Side-chain replacements in a nanobody directed at FieF

A site that mixes charged and nonpolar groups asks a binder to cover hydrocarbon surface without stranding charges away from water. The site considered here, on the ferrous-iron efflux pump FieF of Sporotomaculum syntrophicum, is a helix bearing both acidic and aliphatic side chains, together with a neighbouring strand. All structures and effects on binding described here come from structure prediction, not from laboratory measurement.

The target sequence, possibly a single domain of the pump, is: MVALLIVKEAGDLCRNAFDYLLDSKLTDTEEAKIIAVIEKHGDKFKGFHKLKTRKSGNMRHIDFHITVDPYTTALELHEITGCLKKAMWEEFQNTRVNIHVDPVGEEDQ

The starting nanobody, of 120 residues, is: QVQLQESGGGLVQPGGSLRLSCTASESNVNLLIVGWYRQISGKERELVARIRWKYDSTDYSDSVKGRFTITRDNTKNTVYLQMNSLKRGDTAVYYCNAHVYVNDEVTEIWGQGTQVTVSS

This is the structural model for those sequences.
């Protein structure tokens, strides 16, 4: 029993290490769906850019910037980013979404 | 029904250039990602270049970086692939590929393919 558990745990560690080392890009279809989600909510912000995606094991990592009016309130930003994150989670299970907010004129950051 | 029309393939000498074009049939289609794939005889279809329509982000395979350039013309719903410094290894059928947003769904569409032959 203990020997089998040790072999299982060692196998799991090796598999996890390979998955971590073999980060992959999302497929074009997956990225297109991400873009579609962002654009569906495009009336809430001025634009988006710097979309970066990767897949590590089961987890999708989605990072992008949205451009907003400089006088958008913190409450409005919370609602906008929360809505985008929720929409991404409904499209993809096991997703980590990071949204950077840029005021108009600061998109290079 | 959105369709892709490809053109510009042909026979060219090593070191030569070709420009491929791909036009979507509908003027009001919401293009998300458009690009070019190729199938070299005996191999699986592989990405050559793609462009993310709205924010003009491009990706290239390592084998074509610095030689091929993908561009778009929003007014014509057309994507171009400028292929410079062509090599024998670039001989393949080139397919246009698009992801479009229609009826709350992302739909993938392929062109019919155009032959590019690099031969001395």
């Amino acid at each position: 029993m203990v020997a089998l558990l040790i072999v299982k745990e060692a196998g799991d560690l090796c598999r996890n290490a390979f998955d971590y080392l073999l980060d992959s890009k999302l497929t074009d279809t997956e990225e297109a769906k991400i873009i579609a989600v962002i654009e569906k909510h495009g009336d809430k912000f001025k634009g988006f850019h710097k979309l970066k995606t990767r897949k590590s094991g089961n987890m999708r990592h989605i990072d992008f910037h949205i451009t907003v009016d400089p006088y958008t309130t913190a409450l409005e930003l919370h609602e906008i980013t929360g809505c985008l994150k929720k929409a991404m989670w409904e499209e993809f299970q096991n997703t980590r979404v990071n949204i950077h907010v840029d005021p108009v004129g600061e998109e290079d950051q | 029904q959105v369709q892709l029309q490809e053109s510009g393939g042909g026979l060219v000498q090593p070191g030569g250039s070709l420009r491929l074009s791909c036009t979507a049939s509908e003027s009001n289609v919401n293009l998300l990602i458009v690009g070019w794939y190729r199938q070299i005889s005996g191999k699986e279809r592989e990405l050559v270049a793609r462009i993310r329509w709205k924010y003009d982000s491009t990706d290239y395979s390592d084998s074509v970086k610095g030689r091929f350039t993908i561009t778009r013309d929003n007014t014509k719903n057309t994507v171009y692939l400028q292929m410079n410094s062509l090599k024998r290894g670039d001989t393949a059928v080139y397919y246009c590929n698009a992801h479009v947003y229609v009826n709350d769904e992302v739909t993938e569409i392929w062109g019919q393919g155009t032959q590019v032959t690099v031969s001395s």

Numbering is sequential along each chain and follows no antibody scheme. FieF residues are always introduced by the word "target", and all others belong to the nanobody. Each mutant is made from and compared with the reference, the best design so far, which is initially the starting nanobody.

The first mutant combines Arg52→Glu in CDR2 with Glu108→Gln in CDR3. Arg52 forms a salt bridge with target Glu31 and rests on target Ile35, while Glu108 only grazes target Thr29. In summary, the prediction is a large setback, and the reference stands. The model cannot place the mutant reliably. Repulsion between the new carboxylate and target Glu31 is a plausible cause, although the replacements are not tested separately.

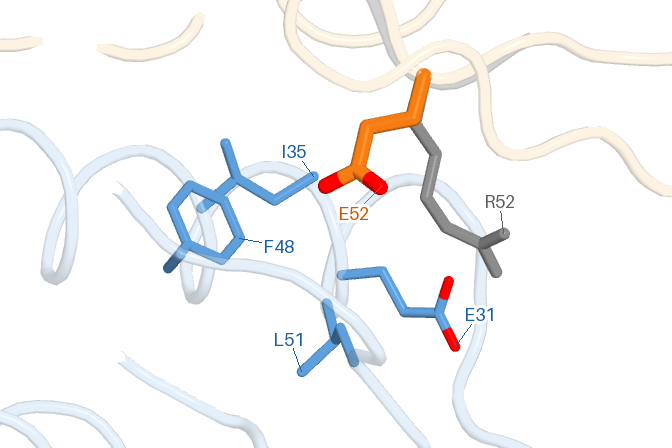
Arg52→Glu near target Glu31 and Ile35, with the old side chain gray, the new one orange and target residues blue. Here and below, any dashes link polar atoms that lie close in one sampled model; only those that persist from model to model count as bonds in the text.

Ile33→Arg in CDR1 comes with Val106→Glu in CDR3. Ile33 lies against target Glu31, Ala32 and Ile35, and Val106 against target Ala32 and Lys33. Following these replacements, predicted binding is essentially unaltered, and neither is kept. The pose changes, however: Arg33 pairs with target Glu39, while Glu106 approaches that same acid and hydrogen-bonds to the backbone of target Phe48. The result therefore does not show that the original pose tolerates these charges.

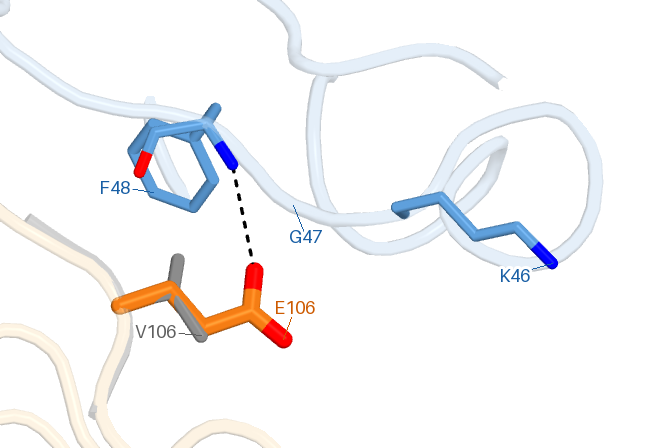
Val106→Glu near target Lys46, Gly47 and Phe48, with the old binder superimposed on the new pose.

Arg50→Gly and Asp59→Gly alter two charged CDR2 positions. Arg50 forms salt bridges with target Asp28 and Glu31, and Asp59 with target Lys25. Per the model, binding moves downward relative to the reference, which stays. No dependable pose emerges. The missing ion pairs, or the backbone flexibility that glycine adds, could be responsible.

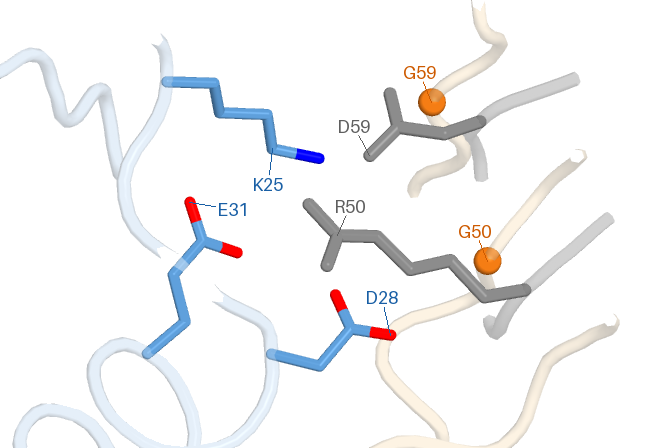
Arg50→Gly and Asp59→Gly near target Lys25, Asp28 and Glu31.

Ile33→Asn and Arg50→Asn put amides where isoleucine covers target Glu31, Ala32 and Ile35 and where arginine pairs with target Asp28 and Glu31. What they produce is much weaker predicted binding, and both are discarded. The mutant has no well-defined placement. Asparagine presumably substitutes poorly for both a nonpolar surface and a long, positive side chain.

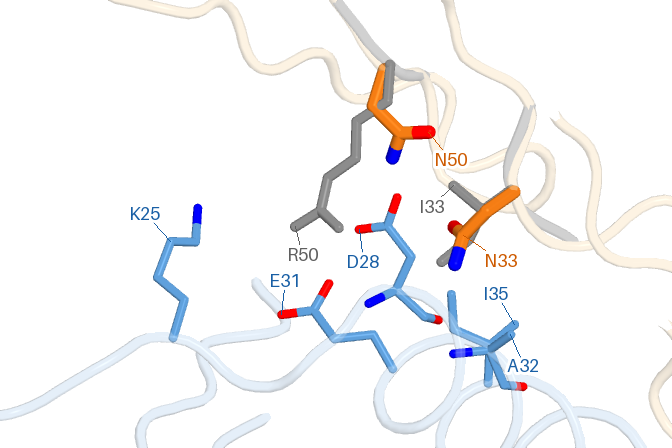
Ile33→Asn and Arg50→Asn, superimposed on the earlier pose, near target Asp28, Glu31, Ala32 and Ile35.

Arg52→Ile is paired with His99→Asn in CDR3. Arg52 contacts target Glu31 and Ile35 and lies near the like charge of target Lys25. His99 touches target Asp28, Thr29 and Ala32, hydrogen-bonding to the threonine. The pair appears to improve modelled binding, and this mutant becomes the reference. Ile52 still rests on target Ile35, Asn99 retains target Thr29 and Ala32, and both Asn99 and Glu108 hydrogen-bond to the threonine. The salt bridge at position 52 seems dispensable, perhaps because isoleucine preserves the packing without any charge repulsion, but neither replacement can take sole credit.

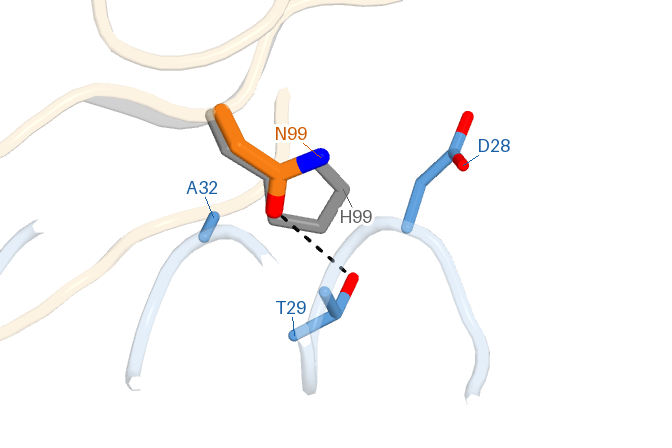
His99→Asn near target Asp28, Thr29 and Ala32.

Arg50→Tyr and Lys54→Thr change the partner of target Asp28 and Glu31 and a CDR2 lysine that just reaches target Glu39. Under these replacements, the interface is expected to become much weaker, so the reference is retained. The pose is uncertain. A rigid, neutral ring probably cannot serve two carboxylates as a guanidinium group does.

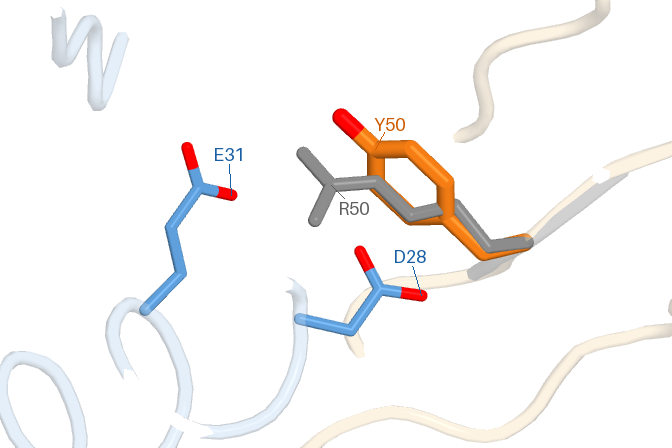
Arg50→Tyr, superimposed on the earlier pose, near target Asp28 and Glu31.

Lys54→Arg and Tyr55→Ser affect that same lysine and its neighbour, which lies on target Phe48 and His49 in the strand. The prediction amounts to a neutral change, and the pair is not adopted. Arg54 packs against target Glu39, Ser55 still touches target Phe48, and Leu32 gains target Ile35. Target Thr29 loses its packing with Asn99 and its hydrogen bond with Glu108. These gains and losses may cancel.

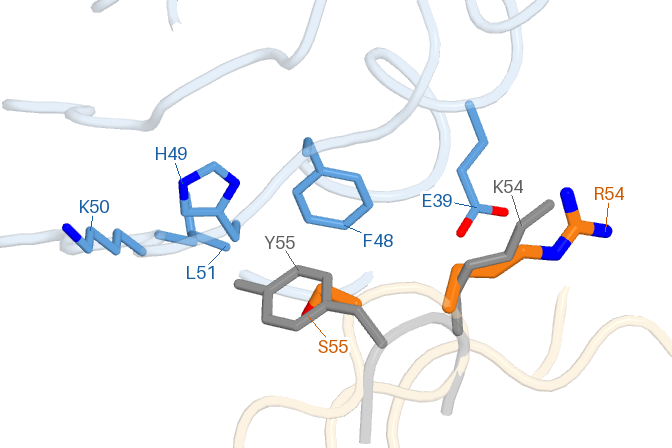
Tyr55→Ser and Lys54→Arg near target Glu39, Phe48 and His49.

Asn30→His changes a CDR1 residue with no lasting target contact, and Tyr101→Leu a CDR3 residue resting on target Ala36. Following these replacements, predicted binding is enhanced, and both enter the reference. His30 hydrogen-bonds to target Glu39. Leu101 only brushes target Ala36, which Leu32 now covers, and Glu108 loses its bond to target Thr29. Histidine may help by reaching an acid that the shorter asparagine does not, though its share cannot be isolated.

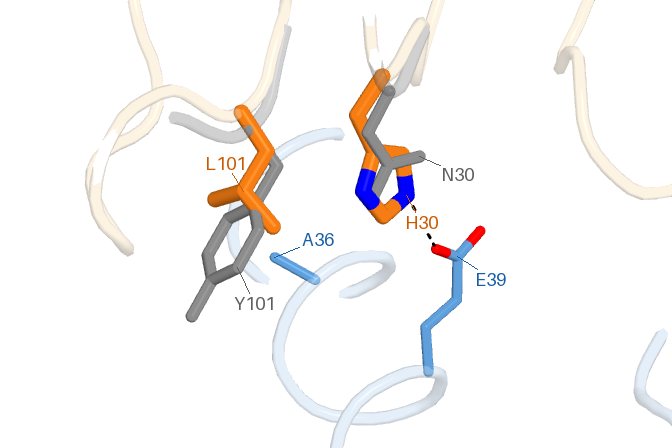
Tyr101→Leu and Asn30→His near target Ala36 and Glu39.

Leu32→Phe and Tyr55→Arg involve the CDR1 leucine over target Ala32 and Ala36 and the tyrosine against target Phe48. Per the model, binding falls below that of the reference, and neither is kept. Phe32 touches target Ala32, Ile35 and Ala36, while Arg55 touches target Phe48 and hydrogen-bonds to its backbone. These contacts do not explain the decline.

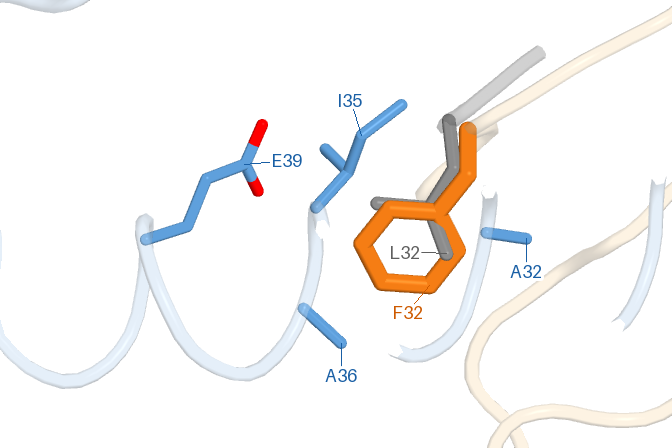
Leu32→Phe near target Ala32, Ile35 and Ala36.

Ser57→Gly in CDR2 accompanies Asn99→Leu. Ser57 makes no persistent contact, whereas Asn99 touches target Thr29 and Ala32 and hydrogen-bonds to the former. What the pair produces is tighter predicted binding, and the mutant becomes the reference. Leu99 gives up the hydrogen bond but spreads over target Asp28, Thr29 and Ala32, and Leu101 settles onto target Ala36. Nonpolar coverage may be worth more here than a hydrogen bond that water can also supply. Gly57 could contribute through loop shape.

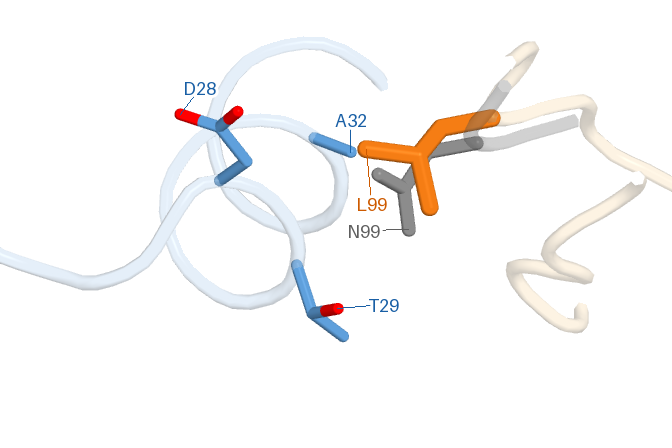
Asn99→Leu near target Asp28, Thr29 and Ala32.

Val102→Ile and Thr107→Gln enlarge two CDR3 residues that lack stable contact with the target. They appear to have no appreciable effect on modelled binding and are not retained. Neither new side chain engages the target, which probably accounts for the result.

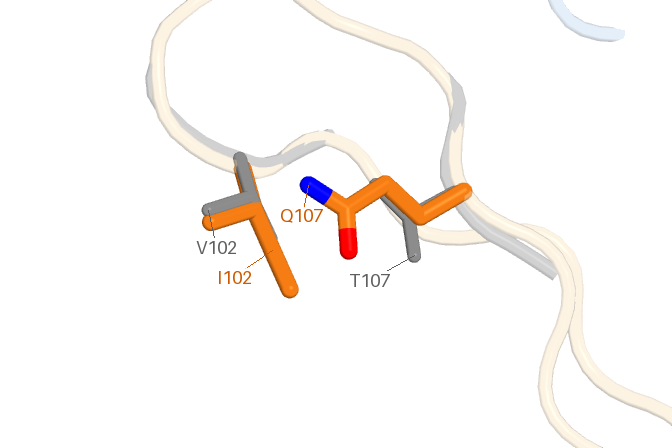
Val102→Ile and Thr107→Gln, with no target residue close enough to draw.

Val100→Ile and Val102→Ile each add a carbon to a CDR3 valine outside the contact surface. Under these replacements, the interface is expected to become neither stronger nor weaker, and the reference stands. Both isoleucines remain out of contact, and their β-branching presumably preserves the conformation that valine favors.

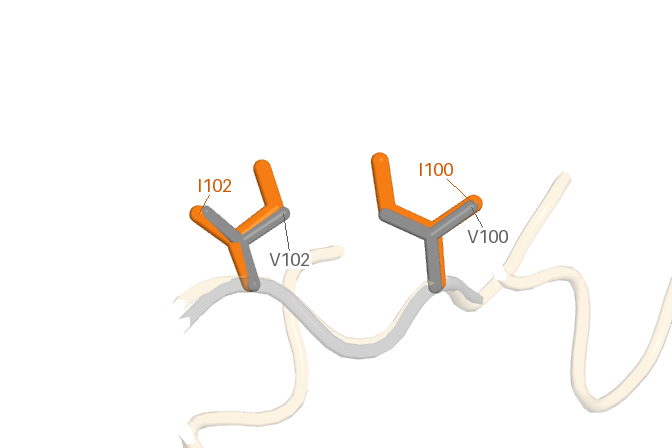
Val100→Ile and Val102→Ile, with no target residue in range.

Asp56→Gly in CDR2 is combined with Thr107→Gln, and neither original residue touches the target consistently. In summary, the computed change is neutral, and it is not carried forward. The new residues make no lasting contact either, suggesting that the charge at position 56 matters little to this interface.

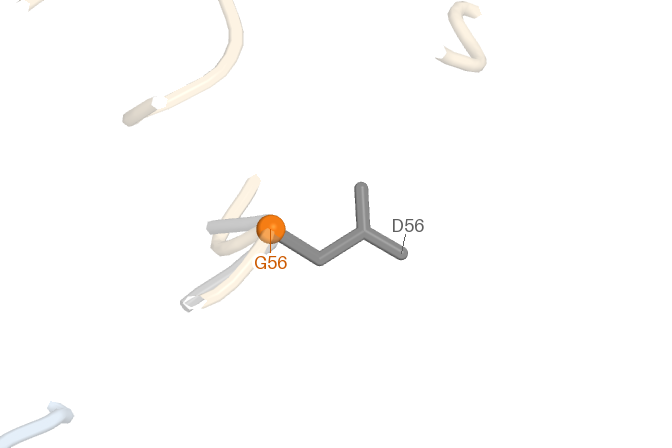
Asp56→Gly, with no target residue near enough to show.

Val100→Ile and Thr107→Gln are next tried together, again at positions away from the target. Per the model, binding moves neither up nor down, leaving the reference in place. Ile100 and Gln107 find no target partner, as in their earlier pairings.

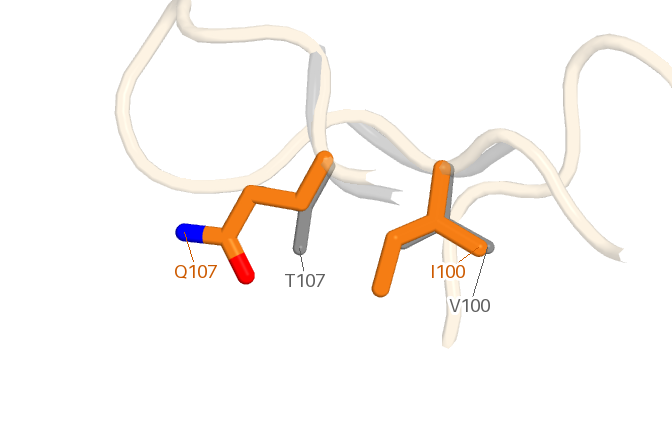
Val100→Ile and Thr107→Gln, with no target residue close by.

Val102→Ile and Asn103→Asp change adjacent CDR3 residues, neither in regular contact with the target. What they produce is about the same predicted binding, and they are set aside. Neither gains a contact, so the added negative charge is probably too far from the target's acids to be repelled.

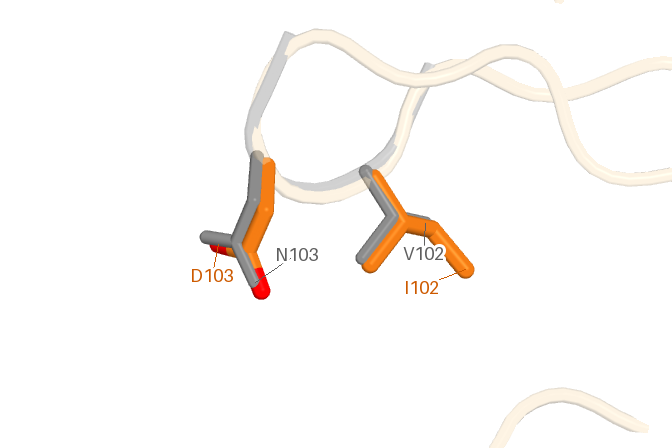
Val102→Ile and Asn103→Asp, with no target residue within drawing distance.

Arg50→His and Tyr55→Thr both lie in CDR2. Arg50 bridges target Asp28 and Glu31, while Tyr55 now rests on target Phe48 and His49 and hydrogen-bonds to the backbone of target Leu51. The pair appears to impair modelled binding and is dropped. His50 touches and hydrogen-bonds to target Asp28 but forms no salt bridge, and Thr55 retains only target Phe48. Ile33 gains target Asp28, while Lys54 loses target Glu39. Histidine, shorter and mostly uncharged, is probably an incomplete substitute for arginine, though reduced strand contact may also count.

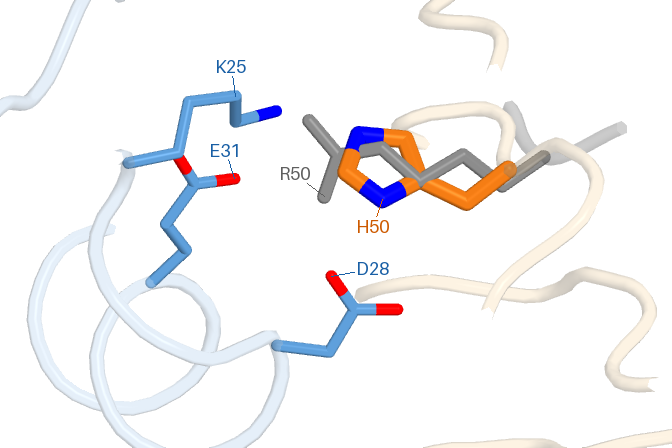
Arg50→His near target Lys25, Asp28 and Glu31.

Leu32→Gly and Leu101→Met replace two leucines that share target Ala36, with Leu32 also covering target Ala32 and Ile35. Under these replacements, the predicted interface becomes far weaker, and the reference is unchanged. The model settles on no trustworthy pose. Glycine likely leaves the nonpolar face of the helix uncovered, although an effect of methionine cannot be excluded.

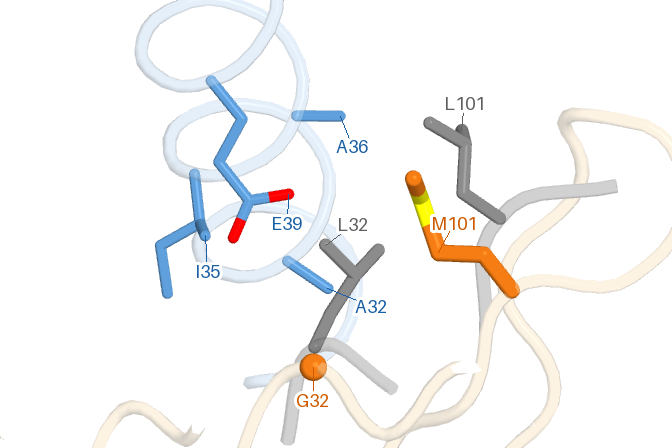
Leu32→Gly and Leu101→Met near target Ala32, Ile35 and Ala36.

Tyr55→His and Leu101→Val exchange the ring that contacts target Phe48, His49 and Leu51 and the leucine on target Ala36. The computed result is a large setback, and neither is kept. His55 still lies on target Phe48 and His49, but its hydrogen bond goes to the backbone of target Phe48 instead of target Leu51. Val101 scarcely reaches target Ala36, and Lys54 loses target Phe48. Shorter side chains may loosen both regions, though these modest shifts only partly explain so large a drop.

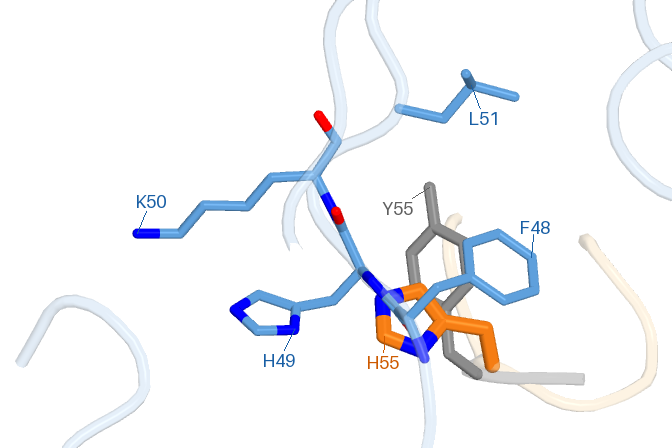
Tyr55→His near target Phe48, His49, Lys50 and Leu51.

Leu32→Val and Tyr55→Leu alter the residue spanning target Ala32, Ile35 and Ala36 and the one meeting target Phe48, His49 and Leu51. Following these replacements, predicted binding is greatly reduced, and the reference stays. Val32 no longer reaches target Ala36, Leu55 keeps only target Phe48, and Leu99 loses target Thr29. Both new residues are hydrophobic, which suggests that reach and shape matter as well as nonpolar character.

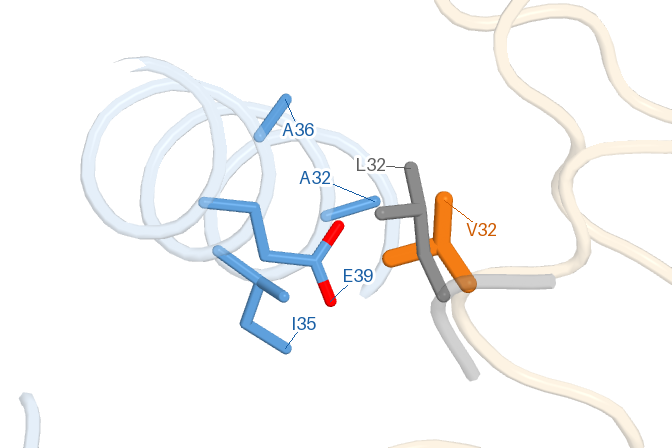
Leu32→Val near target Ala32, Ile35 and Ala36.

The best design overall carries Asn30→His, Arg52→Ile, Ser57→Gly, His99→Leu (by way of asparagine) and Tyr101→Leu. It is predicted to bind far better than the starting nanobody, and its interface is modelled with confidence.

Its sequence is: QVQLQESGGGLVQPGGSLRLSCTASESNVHLLIVGWYRQISGKERELVARIIWKYDGTDYSDSVKGRFTITRDNTKNTVYLQMNSLKRGDTAVYYCNALVLVNDEVTEIWGQGTQVTVSS

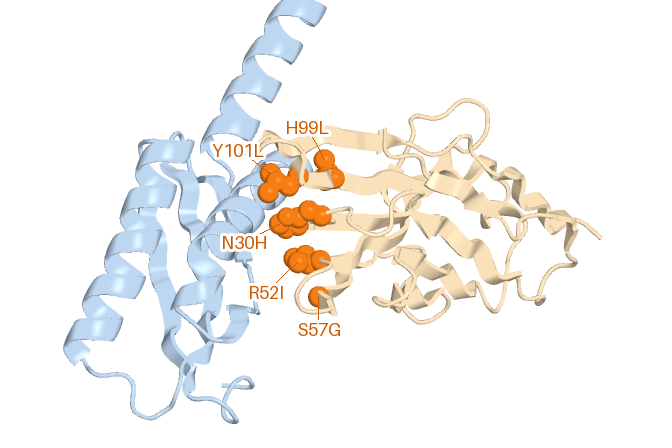
The whole final complex, with the target pale blue, the binder pale orange and side chains that differ from the start as orange spheres.

The predictions favor aliphatic coverage of the target helix, with polar partners for the acids at either end. Leu32, Ile33, Ile52, Leu99, Leu101 and Val106 together cover target Thr29, Ala32, Lys33, Ile35 and Ala36. At one end, Arg50 pairs with target Asp28 and Glu31, and framework Tyr37 hydrogen-bonds to the aspartate. Every mutant lacking Arg50 fares worse, which argues for a long, positive side chain there, although each also carries a second replacement. At the other end, His30 hydrogen-bonds to target Glu39, and Lys54 lies against target Glu39 and Phe48. Tyr55 extends the interface onto the strand and the backbone of target Leu51. Tyrosine is the best-supported choice there, though serine is tolerated alongside Arg54.

Subject to the same caution about paired replacements, the predictions disfavor an acid at position 52, asparagine at 33, a shorter side chain than leucine at 101, and either a smaller or an aromatic residue at 32. They offer nothing for the replacements tried at 56, 100, 102, 103 and 107, away from the target. Above all, they favor side chains the size of leucine or isoleucine against the helix, with arginine kept opposite target Asp28 and Glu31.